# Swapping residues in a minibinder against bleomycin resistance protein

The starting design was an 81-residue minibinder, modelled with its first two helices and third strand against a bacterial bleomycin resistance protein. Structures and binding outcomes here are all computed, with no affinity measurements behind them.

Target: MAENFVSNLLIPELLCADFNKSLNFYTEILGFEIRYDREEGFAMLEREGVQIMLDQNRSDNWVSGPLEYPYGRGINLQINTTSIVDLYESVKKANARIYLPLKEEWYQANEVMLGCLQFIVLDIDGYMLRFSQDIGTKPV

Starting binder: KRYVDPSGLEVVDEDEDYVDVVLTAPYNPDAIYEVILQAMQAAAGGDDDDYSEYYKYFTLLGIEKDPDDPNRSRIHLRRKR

Computed backbone of the complex, before any changes:
Amino acid sequence: MAENFVSNLLIPELLCADFNKSLNFYTEILGFEIRYDREEGFAMLEREGVQIMLDQNRSDNWVSGPLEYPYGRGINLQINTTSIVDLYESVKKANARIYLPLKEEWYQANEVMLGCLQFIVLDIDGYMLRFSQDIGTKPV
Amino acid sequence: KRYVDPSGLEVVDEDEDYVDVVLTAPYNPDAIYEVILQAMQAAAGGDDDDYSEYYKYFTLLGIEKDPDDPNRSRIHLRRKR
């Protein structure tokens, strides 16, 4: 029943050079679930409420310029999770391209510091995924 | 290398569905991955040299500075079912 699916207000769509490889990476390694898909190479993915679309790159896609590896230059997607240690283990065991290893970071937000654990992994096409788990707050 | 002393284990919340514990460890944000795995090992009562699989037994809930020692962290874990 499609009535259980609710689209987010922002949903990135990532063009993939090889949709099947990217789909396997997002589902088997990163733990996204397919909410729906199409045989021509499209998938709506969801993980802990985060939604991302994967779409096979074809000549009729909407692009703002030529695509060259790595894709997505200048963007990183922050993806929040409640299970970052399990996720990092999965990424390491898959020998994925870890751009920044798991670290504790504290960021100022007004009068408080927000703490997180985060790492950055590159997907198949080089899209930069910044996974983050909140760990607490402290005074500035 | 050993960061976590298992003698500092505290049970801080428990009901029929979960057990939450805290361990004190050195403040080391660059090696936080290893610190967390060793905390999970200690919370499981393990003493093996290989602590790499202990993430299967606990979920990380949070990390805070030790109020008594700025060079230490308190690592909050929940036992997986």
């Amino acid at each position: 029943m499609a009535e259980n699916f609710v689209s987010n207000l922002l949903i990135p769509e990532l063009l993939c050079a090889d949709f099947n490889k990217s789909l396997n990476f997002y589902t088997e390694i990163l733990g996204f679930e397919i909410r729906y898909d199409r045989e021509e190479g499209f998938a709506m993915l969801e993980r802990e409420g985060v939604q991302i679309m994967l779409d096979q790159n074809r000549s009729d896609n909407w692009v703002s310029g030529p695509l060259e590896y790595p894709y997505g230059r200048g963007i990183n997607l922050q993806i929040n999770t409640t299970s970052i240690v399990d996720l990092y283990e999965s990424v390491k065991k898959a020998n994925a391209r870890i751009y920044l290893p798991l670290k504790e970071e504290w960021y100022q937000a007004n009068e408080v510091m927000l703490g997180c654990l985060q790492f950055i992994v590159l997907d198949i096409d080089g899209y930069m995924l910044r996974f983050s788990q909140d760990i607490g707050t402290k005074p500035v | 290398k050993r960061y976590v002393d298992p003698s500092g284990l505290e049970v801080v919340d428990e009901d029929e569905d979960y057990v939450d514990v805290v361990l004190t460890a050195p403040y080391n944000p660059d090696a936080i991955y290893e610190v967390i795995l060793q905390a999970m090992q200690a919370a499981a009562g393990g003493d093996d040299d290989d602590y790499s699989e202990y993430y299967k037994y606990f979920t990380l809930l949070g990390i805070e500075k030790d109020p008594d020692d700025p060079n230490r962290s308190r690592i909050h874990l929940r036992r997986k079912r």

Below, residues numbered 82 or higher are the target's, and the rest are the binder's. Ile32, Tyr33 and Ile36 from the first helix, with Leu60 and Ile63 from the strand, covered a patch including Val85, Tyr88, Leu102, Leu117 and Ile135. Glu53 and Lys80 formed salt bridges with Lys93 and Asp86.

Each variant was built on the current lead, initially this design, and compared with it.

## I32V and I63R

Ile32 lay against Lys103, Glu104 and Leu117, while strand residue Ile63 touched Leu117 and shared a backbone hydrogen bond with Ile135. Introducing these swaps lowered predicted affinity. No reliable pose emerged, perhaps because trimming one isoleucine and charging the other weakened the hydrophobic contact.

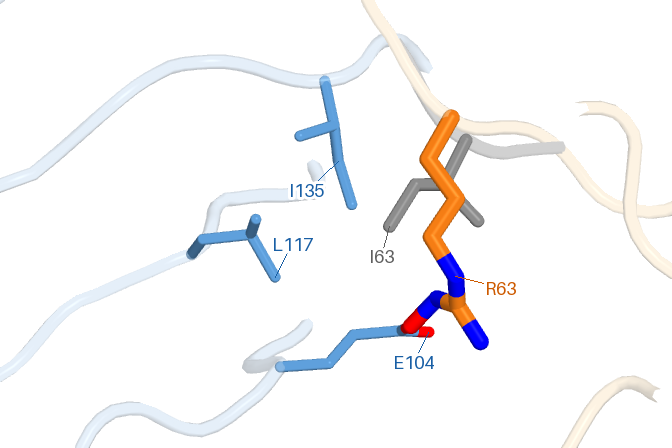
I63R near Glu104, Leu117 and Ile135, with the old side chain gray, the new one orange and target residues blue. Here and below, any dashes link polar atoms that lie close in one sampled model; the text goes by what most predictions agree on, which may be fewer bonds.

## Y33D, G62T and I63Y

Tyr33 contacted Tyr88, Lys92 and Leu102 and hydrogen-bonded to Glu89; Gly62 grazed Ile135 beside Ile63. These swaps may render the binder less potent than the current lead. Its placement was uncertain, but aspartate would plausibly suit neither Leu102 nor the acidic Glu89.

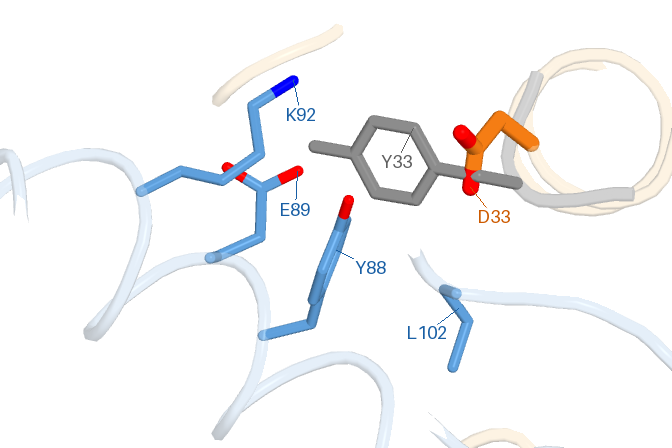
Y33D laid onto the earlier pose, beside Tyr88, Glu89, Lys92 and Leu102.

## K1R and P67E

Neither loop residue, Lys1 or Pro67, had steady target contact. Here's the deal with this variant: it was predicted to bind far better, and became the current lead. Glu67 reached Pro139, Tyr27 hydrogen-bonded to Glu104 and Asp30 met Lys103, although the Glu53 salt bridge and some other contacts disappeared. Arg1 stayed clear, suggesting an adjusted fit that cannot be assigned to either swap.

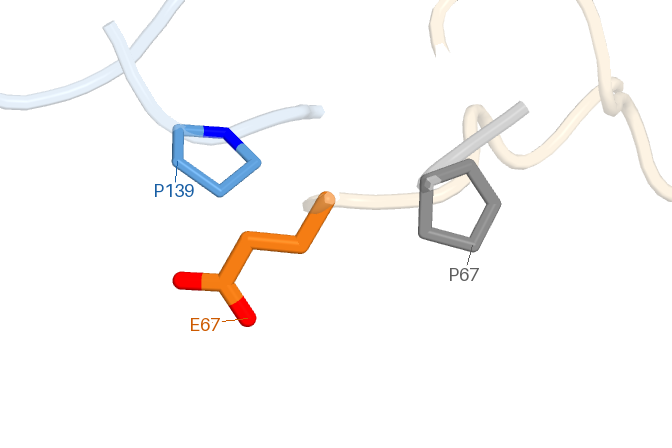
P67E near Pro139, with the old binder laid onto the new pose.

## L61F and I63V

Leu61 skimmed Gln133, Asp134 and Ile135, and Ile63 paired its backbone with Ile135. With both swaps in place, the binder was predicted to badly underperform the current lead. Phe61 only brushed Gln133. Val63 still touched Ile135 but lost the hydrogen bond, suggesting disturbed strand pairing.

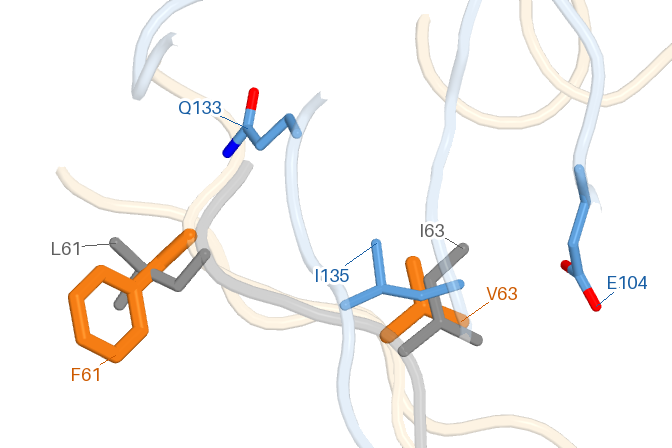
I63V and L61F near Glu104, Gln133 and Ile135.

## I32S and L61T

Ile32 now nestled among Leu102, Lys103, Glu104 and Leu117, while Leu61 was peripheral. With these swaps, the modelled hold loosened sharply. No dependable pose remained; small, polar serine probably could not replace the buried isoleucine, though Thr61 may have contributed.

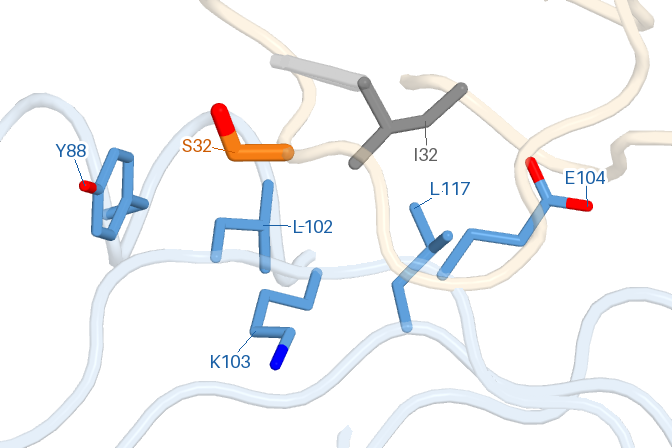
I32S laid onto the earlier pose, among Tyr88, Leu102, Lys103, Glu104 and Leu117.

## M40E and L60D

Met40, in the first helix, brushed Val85. Leu60 covered Val85 and Leu117, with a backbone hydrogen bond to Gln133. What these swaps produced was much weaker predicted binding. The binder could not be placed confidently, likely reflecting the cost of putting carboxylates against hydrocarbon.

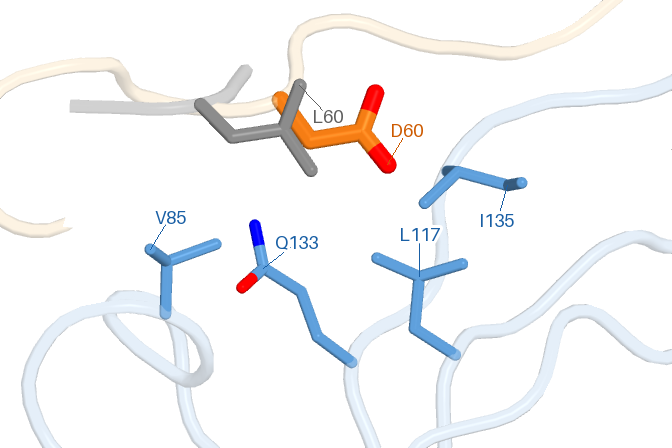
L60D laid onto the earlier pose, near Val85, Leu117, Gln133 and Ile135.

## Y27K and P29H

Both loop residues hydrogen-bonded to Glu104, Pro29 through its backbone. Introducing these swaps lowered computed affinity. Neither replacement kept steady contact, and Asp30 left Lys103. The loop's shape may have mattered more than a positive charge near Glu104.

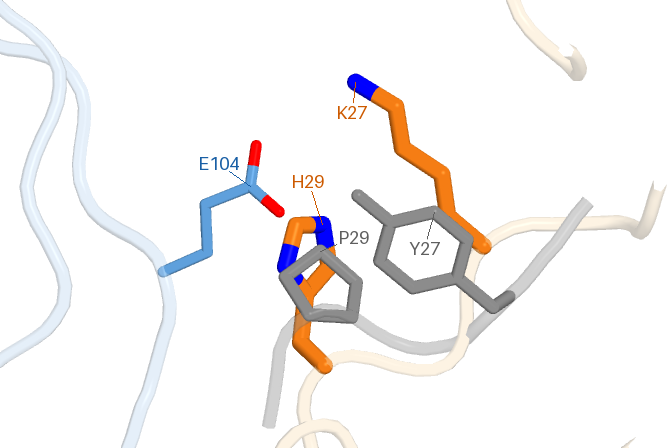
P29H and Y27K near Glu104.

## Y27R, P29K and D30P

Tyr27 and Pro29 held Glu104, and Asp30 leaned on Lys103. This trio may make the binder less potent than the current lead. Arg27 ended up near the like-charged Lys138, Lys29 and Pro30 made no lasting contacts, and Ile32 lost Glu104. The loop had apparently disengaged again.

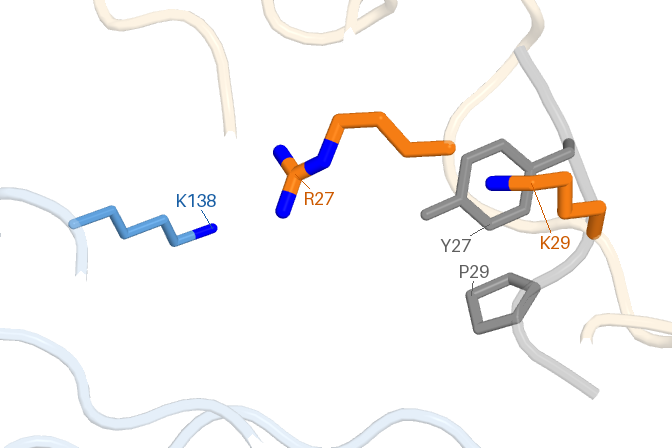
Y27R and P29K with Lys138, the old binder laid onto the new pose.

## P29E and I32K

Pro29 bonded to Glu104's backbone, with Ile32 tucked between Leu102 and Leu117. The verdict on this variant was weaker predicted binding. Lys32 formed a salt bridge with Glu104 but lost Leu102 and Lys103, Glu29 sat near Glu104's like charge, and Tyr27 and Asp30 let go. New ion pairs, including Glu34 with Lys92, apparently could not compensate.

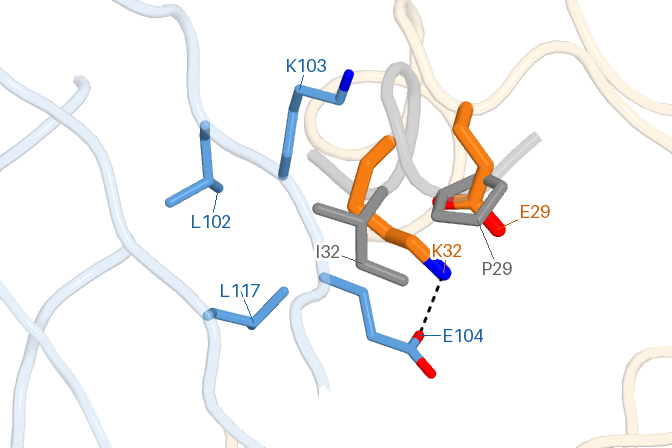
I32K and P29E near Leu102, Lys103, Glu104 and Leu117.

## Y27N, K65N and K80A

Tyr27 hydrogen-bonded to Glu104. In the current lead, strand residue Lys65 also paired with Glu104 and lay along Trp106 and Lys138, while Lys80 paired with Asp86. With these swaps in place, the binder appeared to fall far behind in the prediction. Its pose was unresolved, plausibly because two salt bridges went at once.

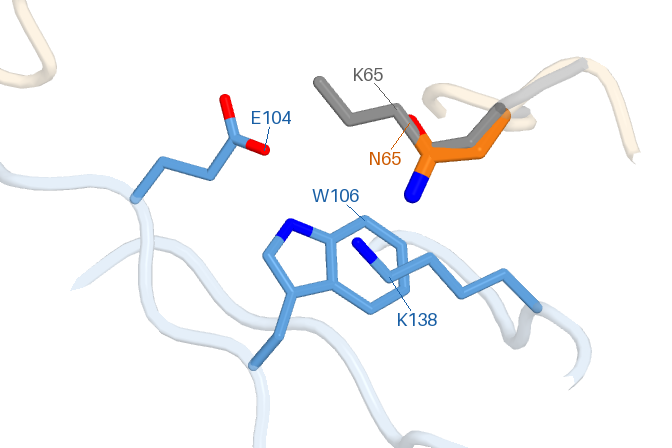
K65N laid onto the earlier pose, near Glu104, Trp106 and Lys138.

## Y33N and L61I

Tyr33 touched Val85, Tyr88, Lys92 and Leu102 and hydrogen-bonded to Glu89; Leu61 made only glancing contacts. With these swaps, the predicted hold loosened greatly. No trustworthy pose was found. Like aspartate, asparagine may be too polar at 33, though Leu61's replacement confounds that reading.

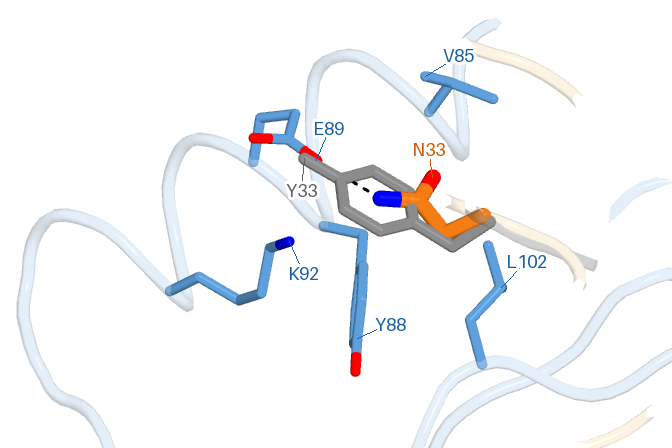
Y33N near Val85, Tyr88, Glu89, Lys92 and Leu102.

## I32Q, T59N and K65E

Ile32 occupied the Leu102 and Leu117 patch, strand residue Thr59 grazed Thr82, and Lys65 paired with Glu104. These swaps produced far weaker modelled binding. Gln32 kept only Glu104, and Asn59 brushed Asp86. Glu65 gained a salt bridge with Lys138 but faced Glu104, and the loop's hydrogen bonds vanished. Lost hydrophobic contact and repulsion probably combined.

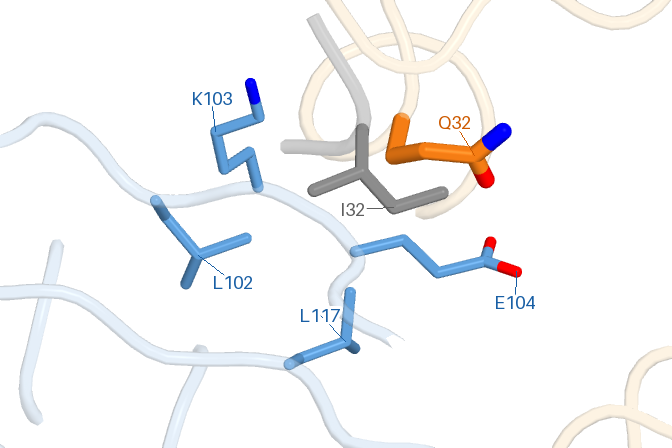
I32Q near Leu102, Lys103, Glu104 and Leu117.

## D30E, M40Y and K65Q

Asp30 touched Lys103, Met40 skimmed Val85, and Lys65 engaged Glu104, Trp106 and Lys138. Introducing these swaps lowered predicted affinity steeply. Glu30 formed a salt bridge with Lys103 and Tyr40 settled against Val85, but Gln65 merely grazed Lys138. Losing the lysine's contacts likely outweighed those gains.

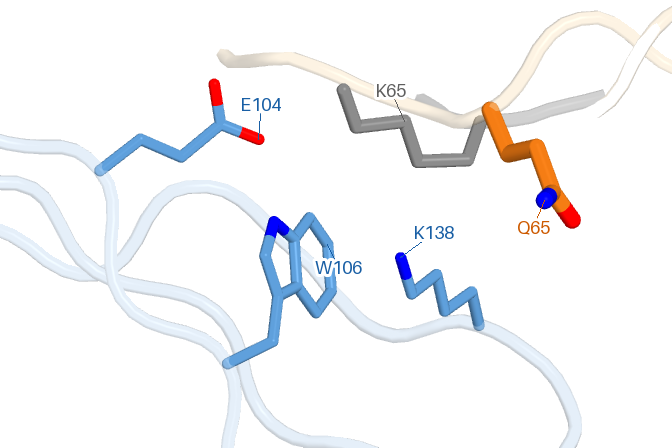
K65Q near Glu104, Trp106 and Lys138.

## S7E and Y33I

Loop residue Ser7 had no steady contact, while Tyr33 spanned Val85 to Leu102 and hydrogen-bonded to Glu89. These swaps may render the binder more potent, so both were carried forward. Glu7 stayed off the target. Ile33 kept Tyr88 and Leu102, while Pro29 settled against Glu104 and Tyr55 against Asp86. Position 33 seemingly needed hydrophobic character more than a hydrogen bond, though Glu7 may have helped.

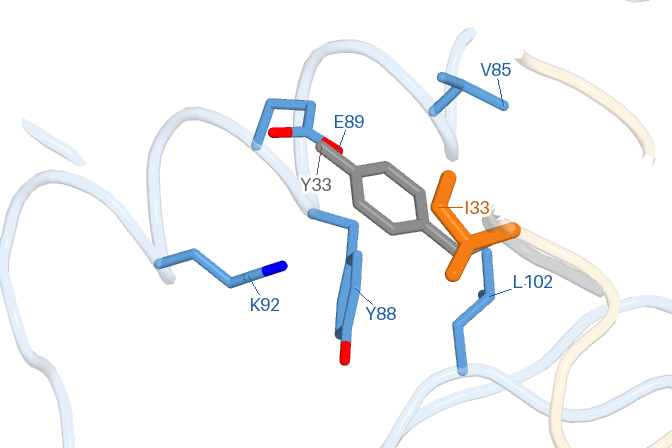
Y33I near Val85, Tyr88, Glu89, Lys92 and Leu102.

## D30E and A42V

Asp30 now had a salt bridge with Lys103, and Ala42 in the first helix had no steady contact. As for this variant, it was predicted to bind about the same, and the current lead stayed. Glu30 touched Lys103 without the salt bridge and Val42 made no contact, suggesting that this ion pair was dispensable.

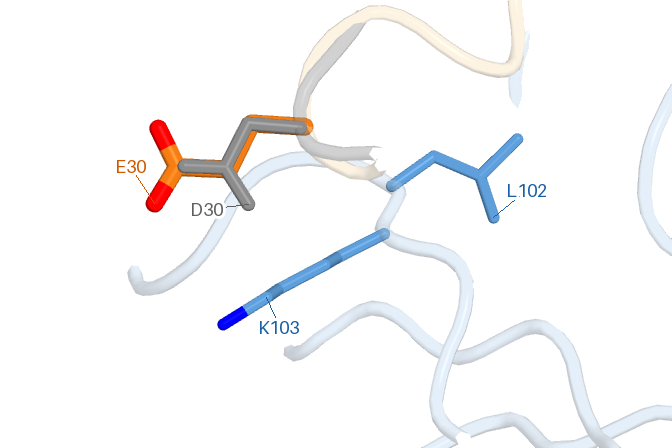
D30E beside Leu102 and Lys103.

## R2P, D30E and T59D

Arg2 sat in a loop without steady contact, Asp30 paired with Lys103, and Thr59 skimmed Thr82. With these swaps in place, the binder was predicted to outbind the current lead, and replaced it. Pro2 stayed clear, Glu30 touched Lys103, and Pro29 gained contact with Lys103, but Asp59 approached the like-charged Asp86. These contacts do not readily explain the gain.

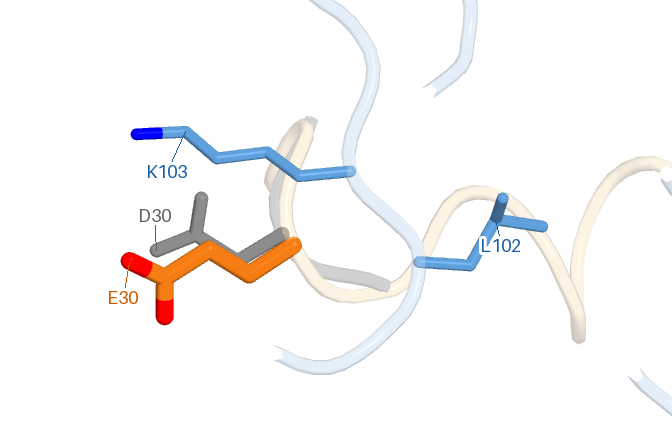
D30E beside Leu102 and Lys103.

## I63Y and K65E

Ile63 paired with Ile135, and Lys65 held Glu104, Trp106 and Lys138. With these swaps, the computed hold loosened drastically. Tyr63 touched Glu104 and Ile135 without the backbone bond, Glu65 had no steady partner, and Leu60 lost Leu117. Bulk and reversed charge probably unseated the strand.

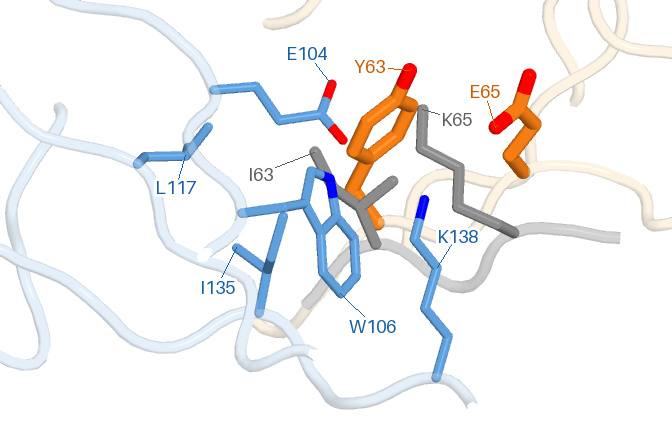
I63Y and K65E near Glu104, Trp106, Leu117, Ile135 and Lys138.

## D59Y and I63E

Asp59 lay near Asp86, and Ile63 against Ile135. This pair produced much weaker predicted binding. Tyr59 just brushed Asp86. Glu63 kept the backbone bond but sat near Glu104, while Pro29 and Ile32 lost contacts, so repulsion may have disturbed that region.

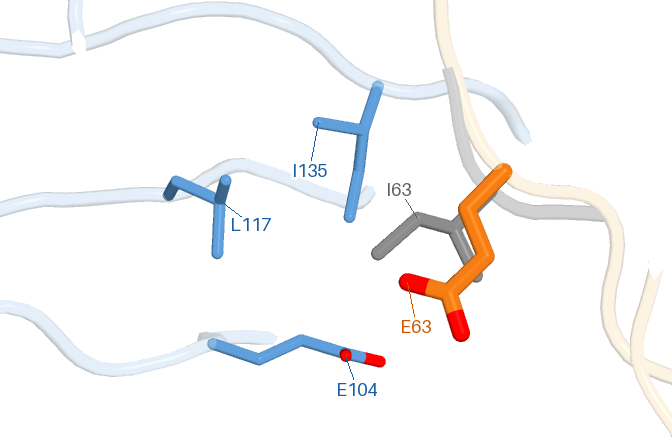
I63E near Glu104, Leu117 and Ile135.

## The resulting design

The best design came from the R2P, D30E and T59D variant, and also carried K1R, P67E, S7E and Y33I. It was predicted to bind far better than the start, with a confidently modelled interface.

Final binder: RPYVDPEGLEVVDEDEDYVDVVLTAPYNPEAIIEVILQAMQAAAGGDDDDYSEYYKYFDLLGIEKDEDDPNRSRIHLRRKR

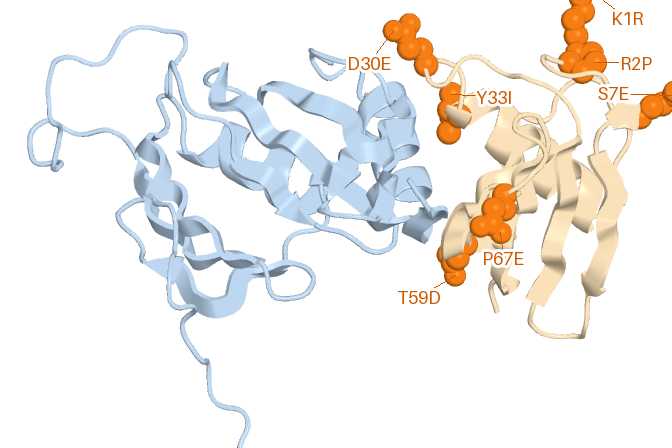
The whole final complex, with the target pale blue, the binder pale orange and changed side chains as orange spheres.

## What this target wants

Swaps always came in groups, so single-position preferences are inferences. The predictions favor a hydrophobic center: Ile32 and Ile33 against Leu102, Leu117 and Tyr88, Ile36 and Leu60 over Val85, and Ile63 paired with Ile135. They also favor keeping Leu61, despite its light contacts.

Around the target's Glu104, they favor Tyr27, Pro29 and the long, positive Lys65, while position 30 accepts either acidic residue beside Lys103. At the rim, Glu53 and Lys80 supply salt bridges and Glu67 touches Pro139.

They disfavor polar or charged side chains in the center, resizing Ile32 or Ile63, negative charge next to Glu104, and giving up close hydrophobic contact to gain a salt bridge.